How does a small protein grip a surface that mixes greasy side chains, charged groups and exposed backbone? Covering the first sheds water, but burying the others carries a cost unless they find new partners. That was the problem posed by this site on deoxycytidine triphosphate deaminase from Nitrospinota.

Here is the target: MILSGDDIHKALADGRMIIDPAPSKANIDTTSIDLHLGEPLWIWKPEYEPHGVSGITVNPEHFDYRQFSDQYLIEVPKDEKGCYRIEPKRIYLGSTYEKVEFPPGSRLAGRVEGKSRIARLGLMVHMTAPMIHCGTGLGIITLEMLNHGPFVIEAKPGETRICQLVLEEVTSDPGADRSGRQFHKQKDAKG

And here is the starting design, an 86-residue minibinder: SPNATIEVMFMFAKFVLTAMDDDHPDYPRLLRLLLKVTDAQNAGRLDDLSDDDRAEFRDALREAAANGAGMTFEQGPDGTLRLTRN

Modelled complex:
């Protein structure tokens, strides 16, 4: 059962979910909560440096994603207005501005969905962990974004609504934390 | 392992899609398969990808790289993966 806006307000008031910073009334819609783009924004180095790496060789048996991301992700600079310029044909790794938690026993789960207005511009927002479960701790939501439209999309961290959270009742208590299969208390999109 | 191979191909597919025009005929297939793999990874169910799914993703990556991105994707006999600019 999907929570309505009134149910969302009540869940926040009752502590069944924690969103930091707290959403404004304007960000709570009929069946969702608007979430904003956070910092930092990352791009894979070969995409950002056109004269950079001519080849990448990886042995999958020794692949360490964290070591790989430390080597190949670079932070995207903001322009003079404090905005990210999300260019066509580029894949970005980002996060929500808000941290989200469903405390143990809340019987809530969150589904992260894109926003139709941004999708019409060609910005696809794909979530690394589209379902947020109880007991994962307070953390950001990792976003993978592809601008396959023709326009540069200007996004200001803390202000641009980048995705929305749909809340669902869980029919039974899922039990103890099972985050071993899911991301665990994310600080930024890099992991 | 087969999942480690998919994770590296997942990363290479991102590079290839970024380097190609989105109206290229090979773009929609690679994007669709990337999203399918992403959904499986997010659900913790990479093991549920069939051998056919894995082969289709590999083929889509190889074709899009060569035809749309000016890149060569190779898998060596030792399982090592390589993506190079032509």
């Amino acid at each position: 059962m999907i929570l309505s806006g009134d149910d969302i307000h009540k869940a926040l008031a009752d502590g069944r979910m924690i969103i930091d910073p707290a959403p404004s009334k304007a960000n709570i819609d009929t069946t969702s909560i608007d979430l904003h783009l956070g910092e930092p924004l990352w791009i894979w180095k070969p995409e950002y440096e056109p004269h950079g790496v001519s080849g990448i060789t990886v042995n999958p048996e020794h692949f360490d994603y964290r070591q790989f991301s430390d080597q190949y992700l670079i932070e995207v600079p903001k322009d003079e207005k404090g905005c990210y310029r999300i260019e066509p044909k580029r894949i970005y790794l980002g996060s929500t501005y808000e941290k989200v938690e469903f405390p143990p026993g809340s019987r809530l789960a969150g589904r992260v969905e894109g926003k139709s207005r941004i999708a019409r511009l060609g910005l696809m927002v794909h979530m690394t962990a589209p379902m947020i479960h109880c007991g994962t701790g307070l953390g950001i939501i990792t976003l993978e974004m592809l601008n396959h439209g023709p326009f540069v999309i200007e996004a200001k961290p803390g202000e641009t609504r980048i995705c929305q959270l749909v809340l669902e009742e869980v029919t039974s208590d899922p039990g103890a934390d099972r985050s071993g299969r899911q991301f665990h208390k994310q600080k930024d999109a890099k992991g | 392992s087969p999942n480690a191979t998919i994770e590296v191909m997942f990363m290479f597919a991102k590079f290839v899609l970024t380097a190609m025009d989105d109206d290229h005929p090979d773009y929609p297939r690679l994007l669709r398969l990337l999203l399918k793999v992403t959904d499986a990874q997010n659900a913790g169910r990479l093991d549920d990808l069939s051998d056919d799914d894995r082969a289709e993703f590999r083929d889509a990556l190889r074709e899009a790289a060569a035809n749309g991105a000016g890149m060569t994707f190779e898998q060596g006999p030792d399982g090592t993966l390589r993506l190079t600019r032509n």

The structures were all computed, so take every effect on binding as a prediction, never a measurement. Each trial made substitutions in the best binder so far, the incumbent.

## Trial 1: T18L

We begin in the binder's first helix, where T18 rested against target E47. Where T18L was made, predicted affinity slipped. The variant could not be placed reliably on the target, leaving no contacts to explain why.

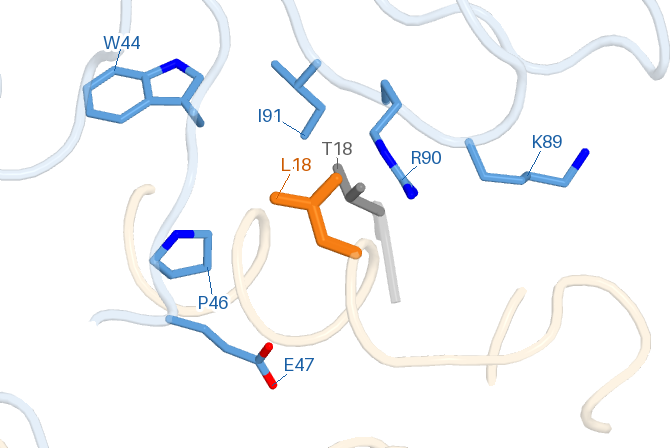
T18L near target E47, K89 and I91, with the old side chain gray, the new one orange and target residues blue. These views use one predicted model apiece and draw its polar contacts as dashes; the text follows the consensus of the predictions, so the two can differ.

## Trial 2: K14M and T80D

Binder K14 lay against target I91 and formed a salt bridge with E144, while T80, on the binder's second strand, grazed target residues 57 to 60. When K14M and T80D were modeled, the complex was greatly stabilized, and this became the incumbent.

The binder shifted. M14 nestled among target I91, M124 and L146, while D80 met target T57 and hydrogen-bonded to N59. Binder F10 gained target M124 and H126, although binder D22 lost its salt bridge to K89. Better hydrophobic burial plausibly outweighed the lost charge pairs, but either substitution could have driven the gain.

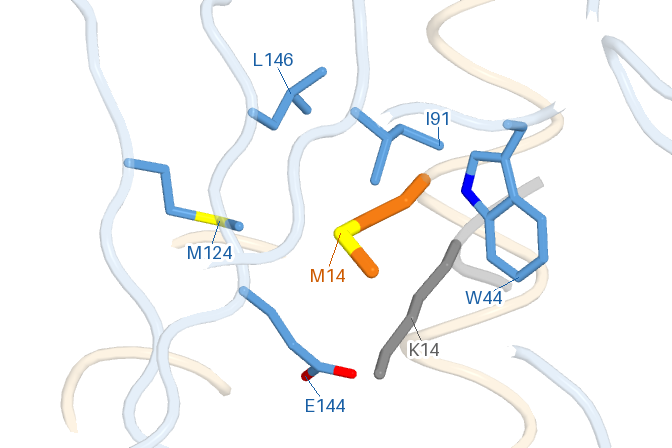
K14M among target I91, M124, E144 and L146.

## Trial 3: Q41S and T84H

Q41, in the binder's second helix, touched target H126 and hydrogen-bonded to the backbone of M127 and T128. Binder T84 lay on target G55. Taken together, Q41S and T84H appeared binding-neutral in the model and were not kept. S41 hydrogen-bonded to target H126, perhaps offsetting the lost backbone bonds, while H84 only skimmed the surface.

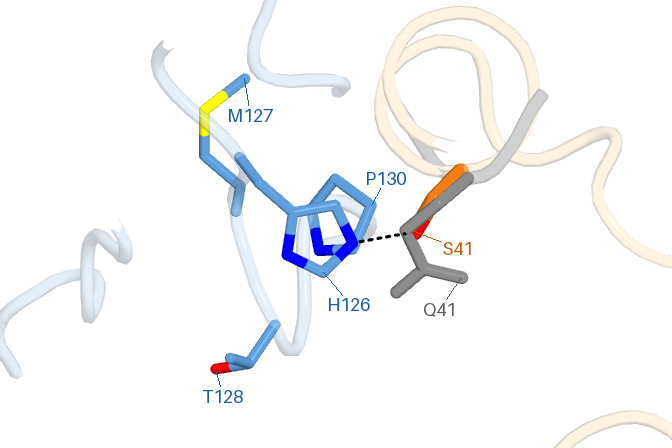
Q41S beside target H126, M127 and T128.

## Trial 4: F12Y and R82V

Binder F12 sat against target I56 and V58, and binder R82 against T57. From the prediction, it would seem that F12Y with R82V left affinity far lower. No dependable arrangement emerged. A hydroxyl may be costly to bury among those aliphatic side chains, though R82V could also be responsible.

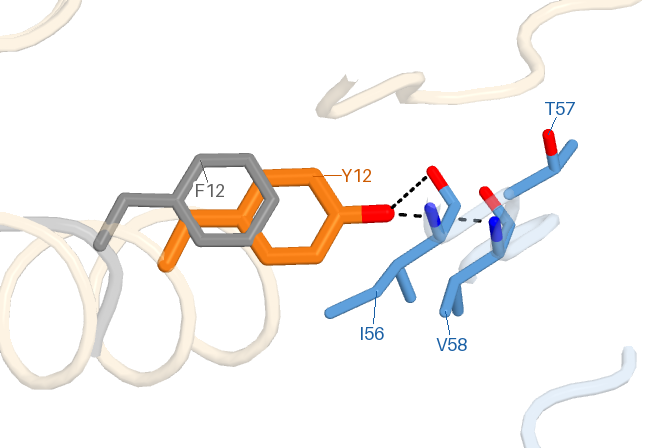
F12Y beside target I56, T57 and V58.

## Trial 5: Q41R and T72S

Q41R revisited the glutamine that held target residues 126 to 128, while T72S changed a first-strand residue with no lasting target contact. Against the target, this form was predicted to perform worse than the incumbent. R41 kept target H126 and the T128 backbone bond but lost the bond to M127. Since serine had seemed tolerable, arginine's bulk or charge is my suspect.

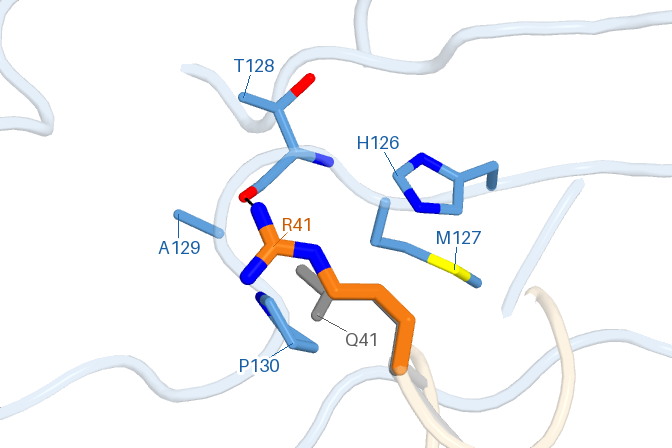
Q41R beside target H126, M127 and T128.

## Trial 6: N42T and R85F

Binder N42 hydrogen-bonded to the backbone of target V125 and M127, while binder R85 brushed target residues 50 to 53. The likely effect of N42T with R85F, as computed, was much weaker binding.

F85 found new contacts, including target Y48 and I56, but T42 merely touched M127, and binder F10 lost target M124. Threonine probably could not replace the amide's backbone bonds, though the substitutions were not separated.

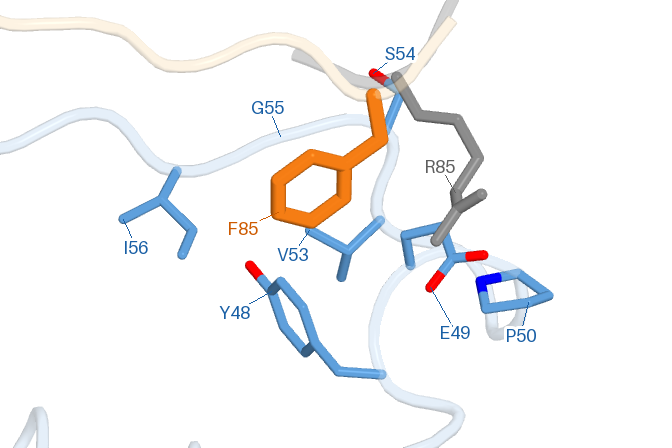
R85F near target Y48, S54, G55 and I56.

## Trial 7: M14I and Q41F

Binder M14 spanned target I91, M124 and L146, and binder Q41 held the backbone of M127 and T128. Where M14I and Q41F were made, predicted affinity fell steeply.

The binder moved, leaving I14 with only target I91, and F41 against T128 without hydrogen bonds. Isoleucine may lack methionine's reach, and a phenyl ring cannot bond as an amide does. Either could account for the fall.

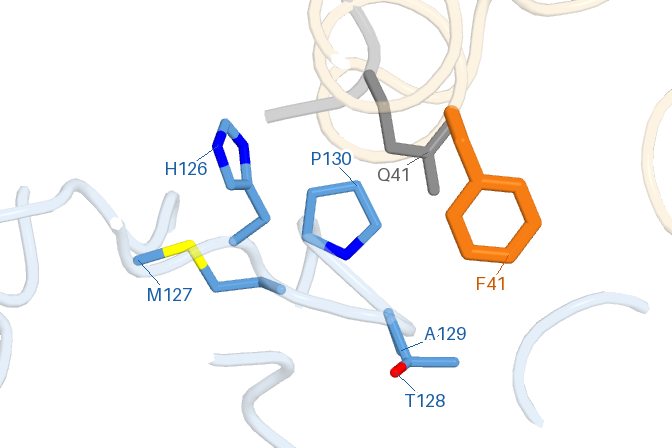
Q41F near target H126, M127 and T128.

## Trial 8: T18V and A19K

In the incumbent, T18 lay against target K89, R90 and I91, and A19 against target P50. When T18V and A19K were modeled, the complex was stabilized, and both were carried forward.

V18 touched target K89 and I91, whereas K19 found no consistent partner. Valine keeps threonine's shape while trading a hydroxyl for a methyl, which may suit I91 and the hydrocarbon stem of K89. Still, K19 could have contributed.

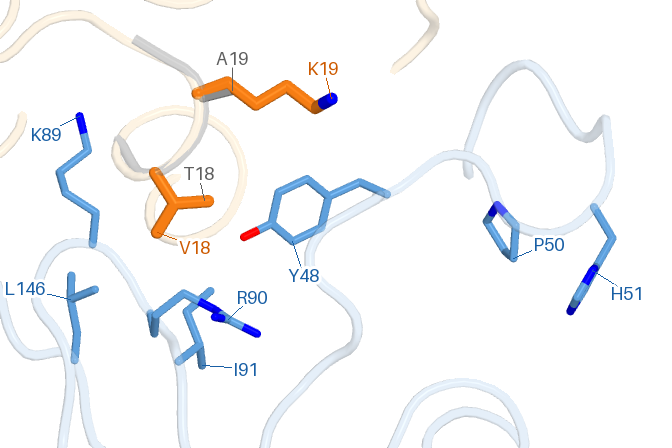
T18V and A19K near target P50, K89, R90 and I91.

## Trial 9: V18L

Next, that valine against target K89 and I91 became leucine. Taken on its own, V18L appeared to disfavor binding strongly in the model. Although larger, L18 made only glancing contact with target W44, K89 and I91. Leucine had now fared poorly here twice, suggesting that compact, beta-branched shape mattered more than greasiness alone.

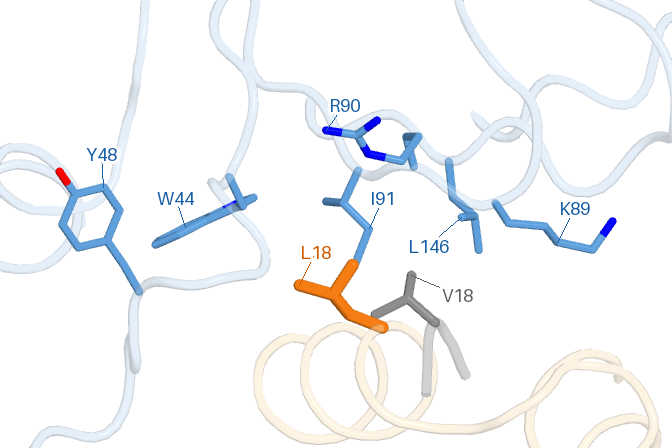
V18L among target W44, K89 and I91.

## Trial 10: N42D and R82K

Binder N42 bonded to the backbone of target V125 and M127, and binder R82 leaned on T57. It would seem that N42D with R82K left predicted affinity far lower.

K82 still touched target T57, but D42 lost the hydrogen bonds, which points toward position 42. Aspartate resembles asparagine in shape, yet it is charged and cannot donate a hydrogen bond to a backbone carbonyl.

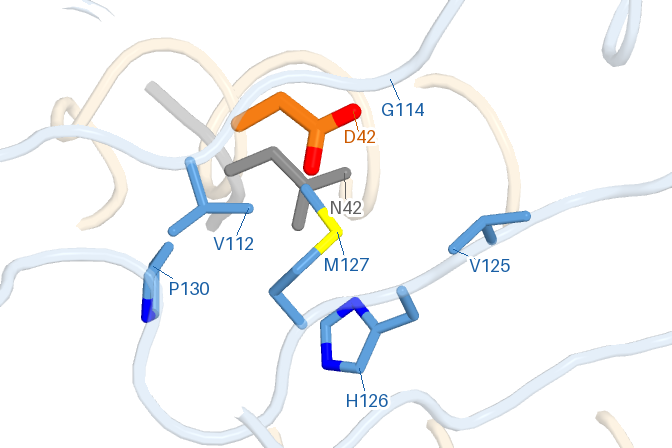
N42D near target V125, H126 and M127.

## Trial 11: F15M and Y27Q

Binder F15 contacted target W44, I56 and I91, while binder Y27 scarcely reached K89 and H148. Against the target, the form with F15M and Y27Q was predicted to perform far worse than the incumbent.

M15 kept target I56 and gained F68 but gave up W44 and I91, and Q27 stayed peripheral. Losing the broad ring at position 15 probably cost more than a new salt bridge, from binder K19 to target E49, could repay.

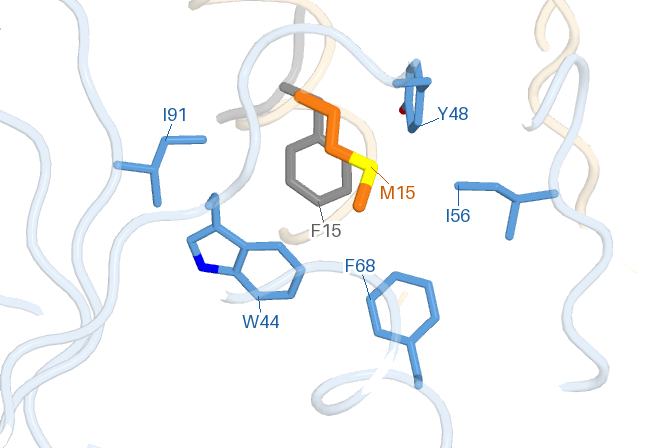
F15M among target W44, I56, F68 and I91.

## Trial 12: L83S

Binder L83 paired with target I56, backbone to backbone. The likely effect of L83S was much weaker binding, and the model settled on no trustworthy complex. Serine has the same backbone groups, so leucine's side chain may have helped hold the binder's strand in position.

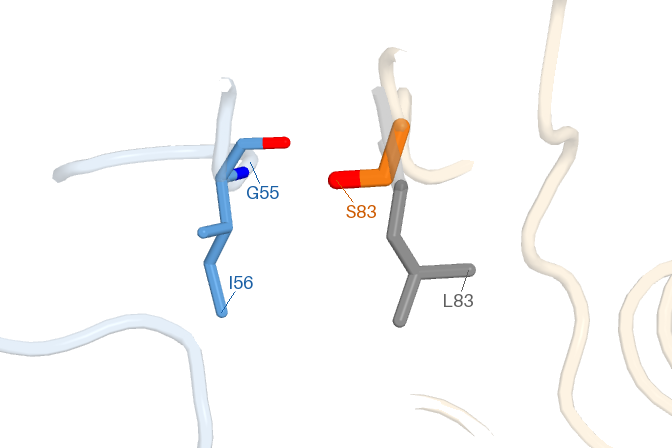
L83S, laid onto the earlier design's pose, beside target G55 and I56.

## Trial 13: L81V and L83Y

Along that strand, L81 paired with the backbone of target V58 and touched P60, while L83 paired with target I56. Where L81V and L83Y were made, computed affinity dropped sharply.

V81 preserved its contacts. Y83 touched target V53 but lost the backbone bond, and binder F15 lost I56 as well. This again suggests that leucine at 83 supported the strand pairing.

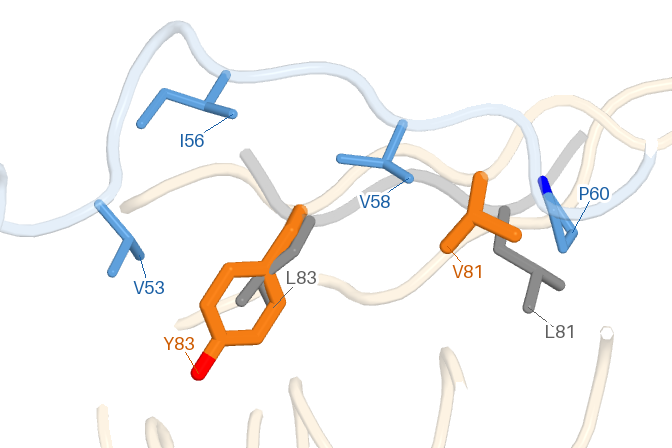
L81V and L83Y along target V53, I56, V58 and P60.

## Trial 14: F12W and Q41I

Binder F12 covered target I56 and V58, while binder Q41 touched H126 and P130 and bonded to the backbone between them. When F12W and Q41I were modeled, the complex was severely destabilized.

W12 retained only target V58, I41 retained only H126, and binder F15 lost target I56. Tryptophan may have crowded that patch, and isoleucine offered no side-chain hydrogen bonds, but their shares of the loss are unknown.

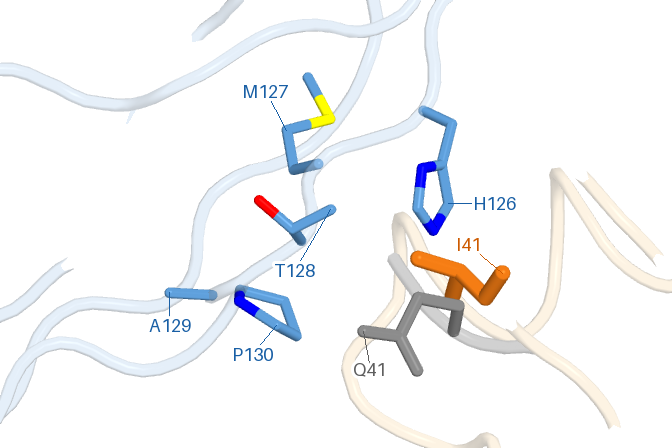
Q41I beside target H126, M127, T128 and P130.

## Trial 15: T38N

T38, in the binder's second helix, rested on target M124 and H126. Taken on its own, T38N appeared to favor binding in the model, and it was kept.

N38 preserved those contacts and added hydrogen bonds to target H126 and the backbone of V125, while binder M14 regained contact with M124. The amide probably reached polar partners that threonine could not.

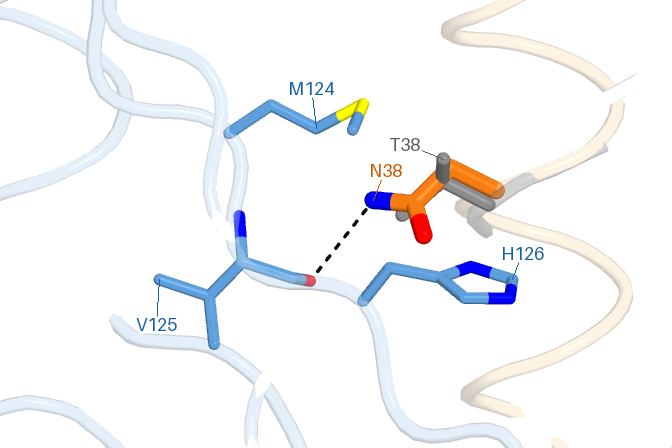
T38N beside target M124, V125 and H126.

## What this target wants

The best design carried K14M, T18V, A19K, T38N and T80D, and was predicted to bind far better than the start, with a confidently modeled interface.

Here is its sequence: SPNATIEVMFMFAMFVLVKMDDDHPDYPRLLRLLLKVNDAQNAGRLDDLSDDDRAEFRDALREAAANGAGMTFEQGPDGDLRLTRN

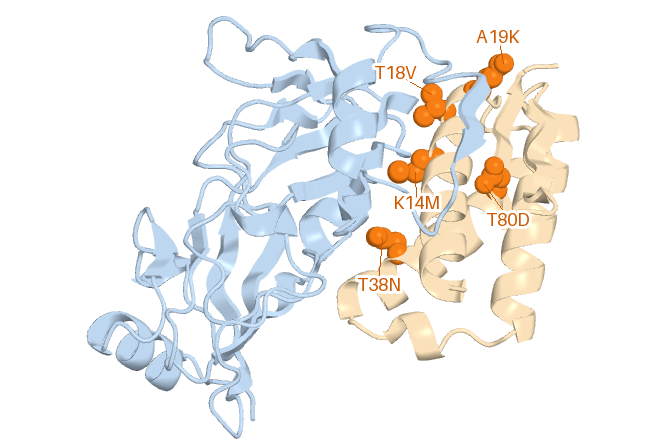
The final complex, with the target pale blue, the binder pale orange and side chains that differ from the start as orange spheres.

So what did the predictions favor? On the binder's first helix, they favored closely fitted hydrophobic side chains: phenylalanines at 12 and 15 around target I56, flexible methionine at 14 across I91, M124 and L146, and compact valine at 18. On the second helix, they favored neutral amides at 38, 41 and 42, bonding to the backbone of target residues 125 to 128, with serine apparently tolerable at 41. On the second strand, they favored backbone pairing from 81 and 83 to target V58 and I56, with leucine at 83 and aspartate at 80 reaching target N59.

They argued against leucine at 18 and serine at 83. Less directly, since these came in pairs, they also argued against larger rings at 12, isoleucine at 14, methionine at 15, tyrosine at 83, arginine or hydrophobic residues at 41, and giving up the amide at 42.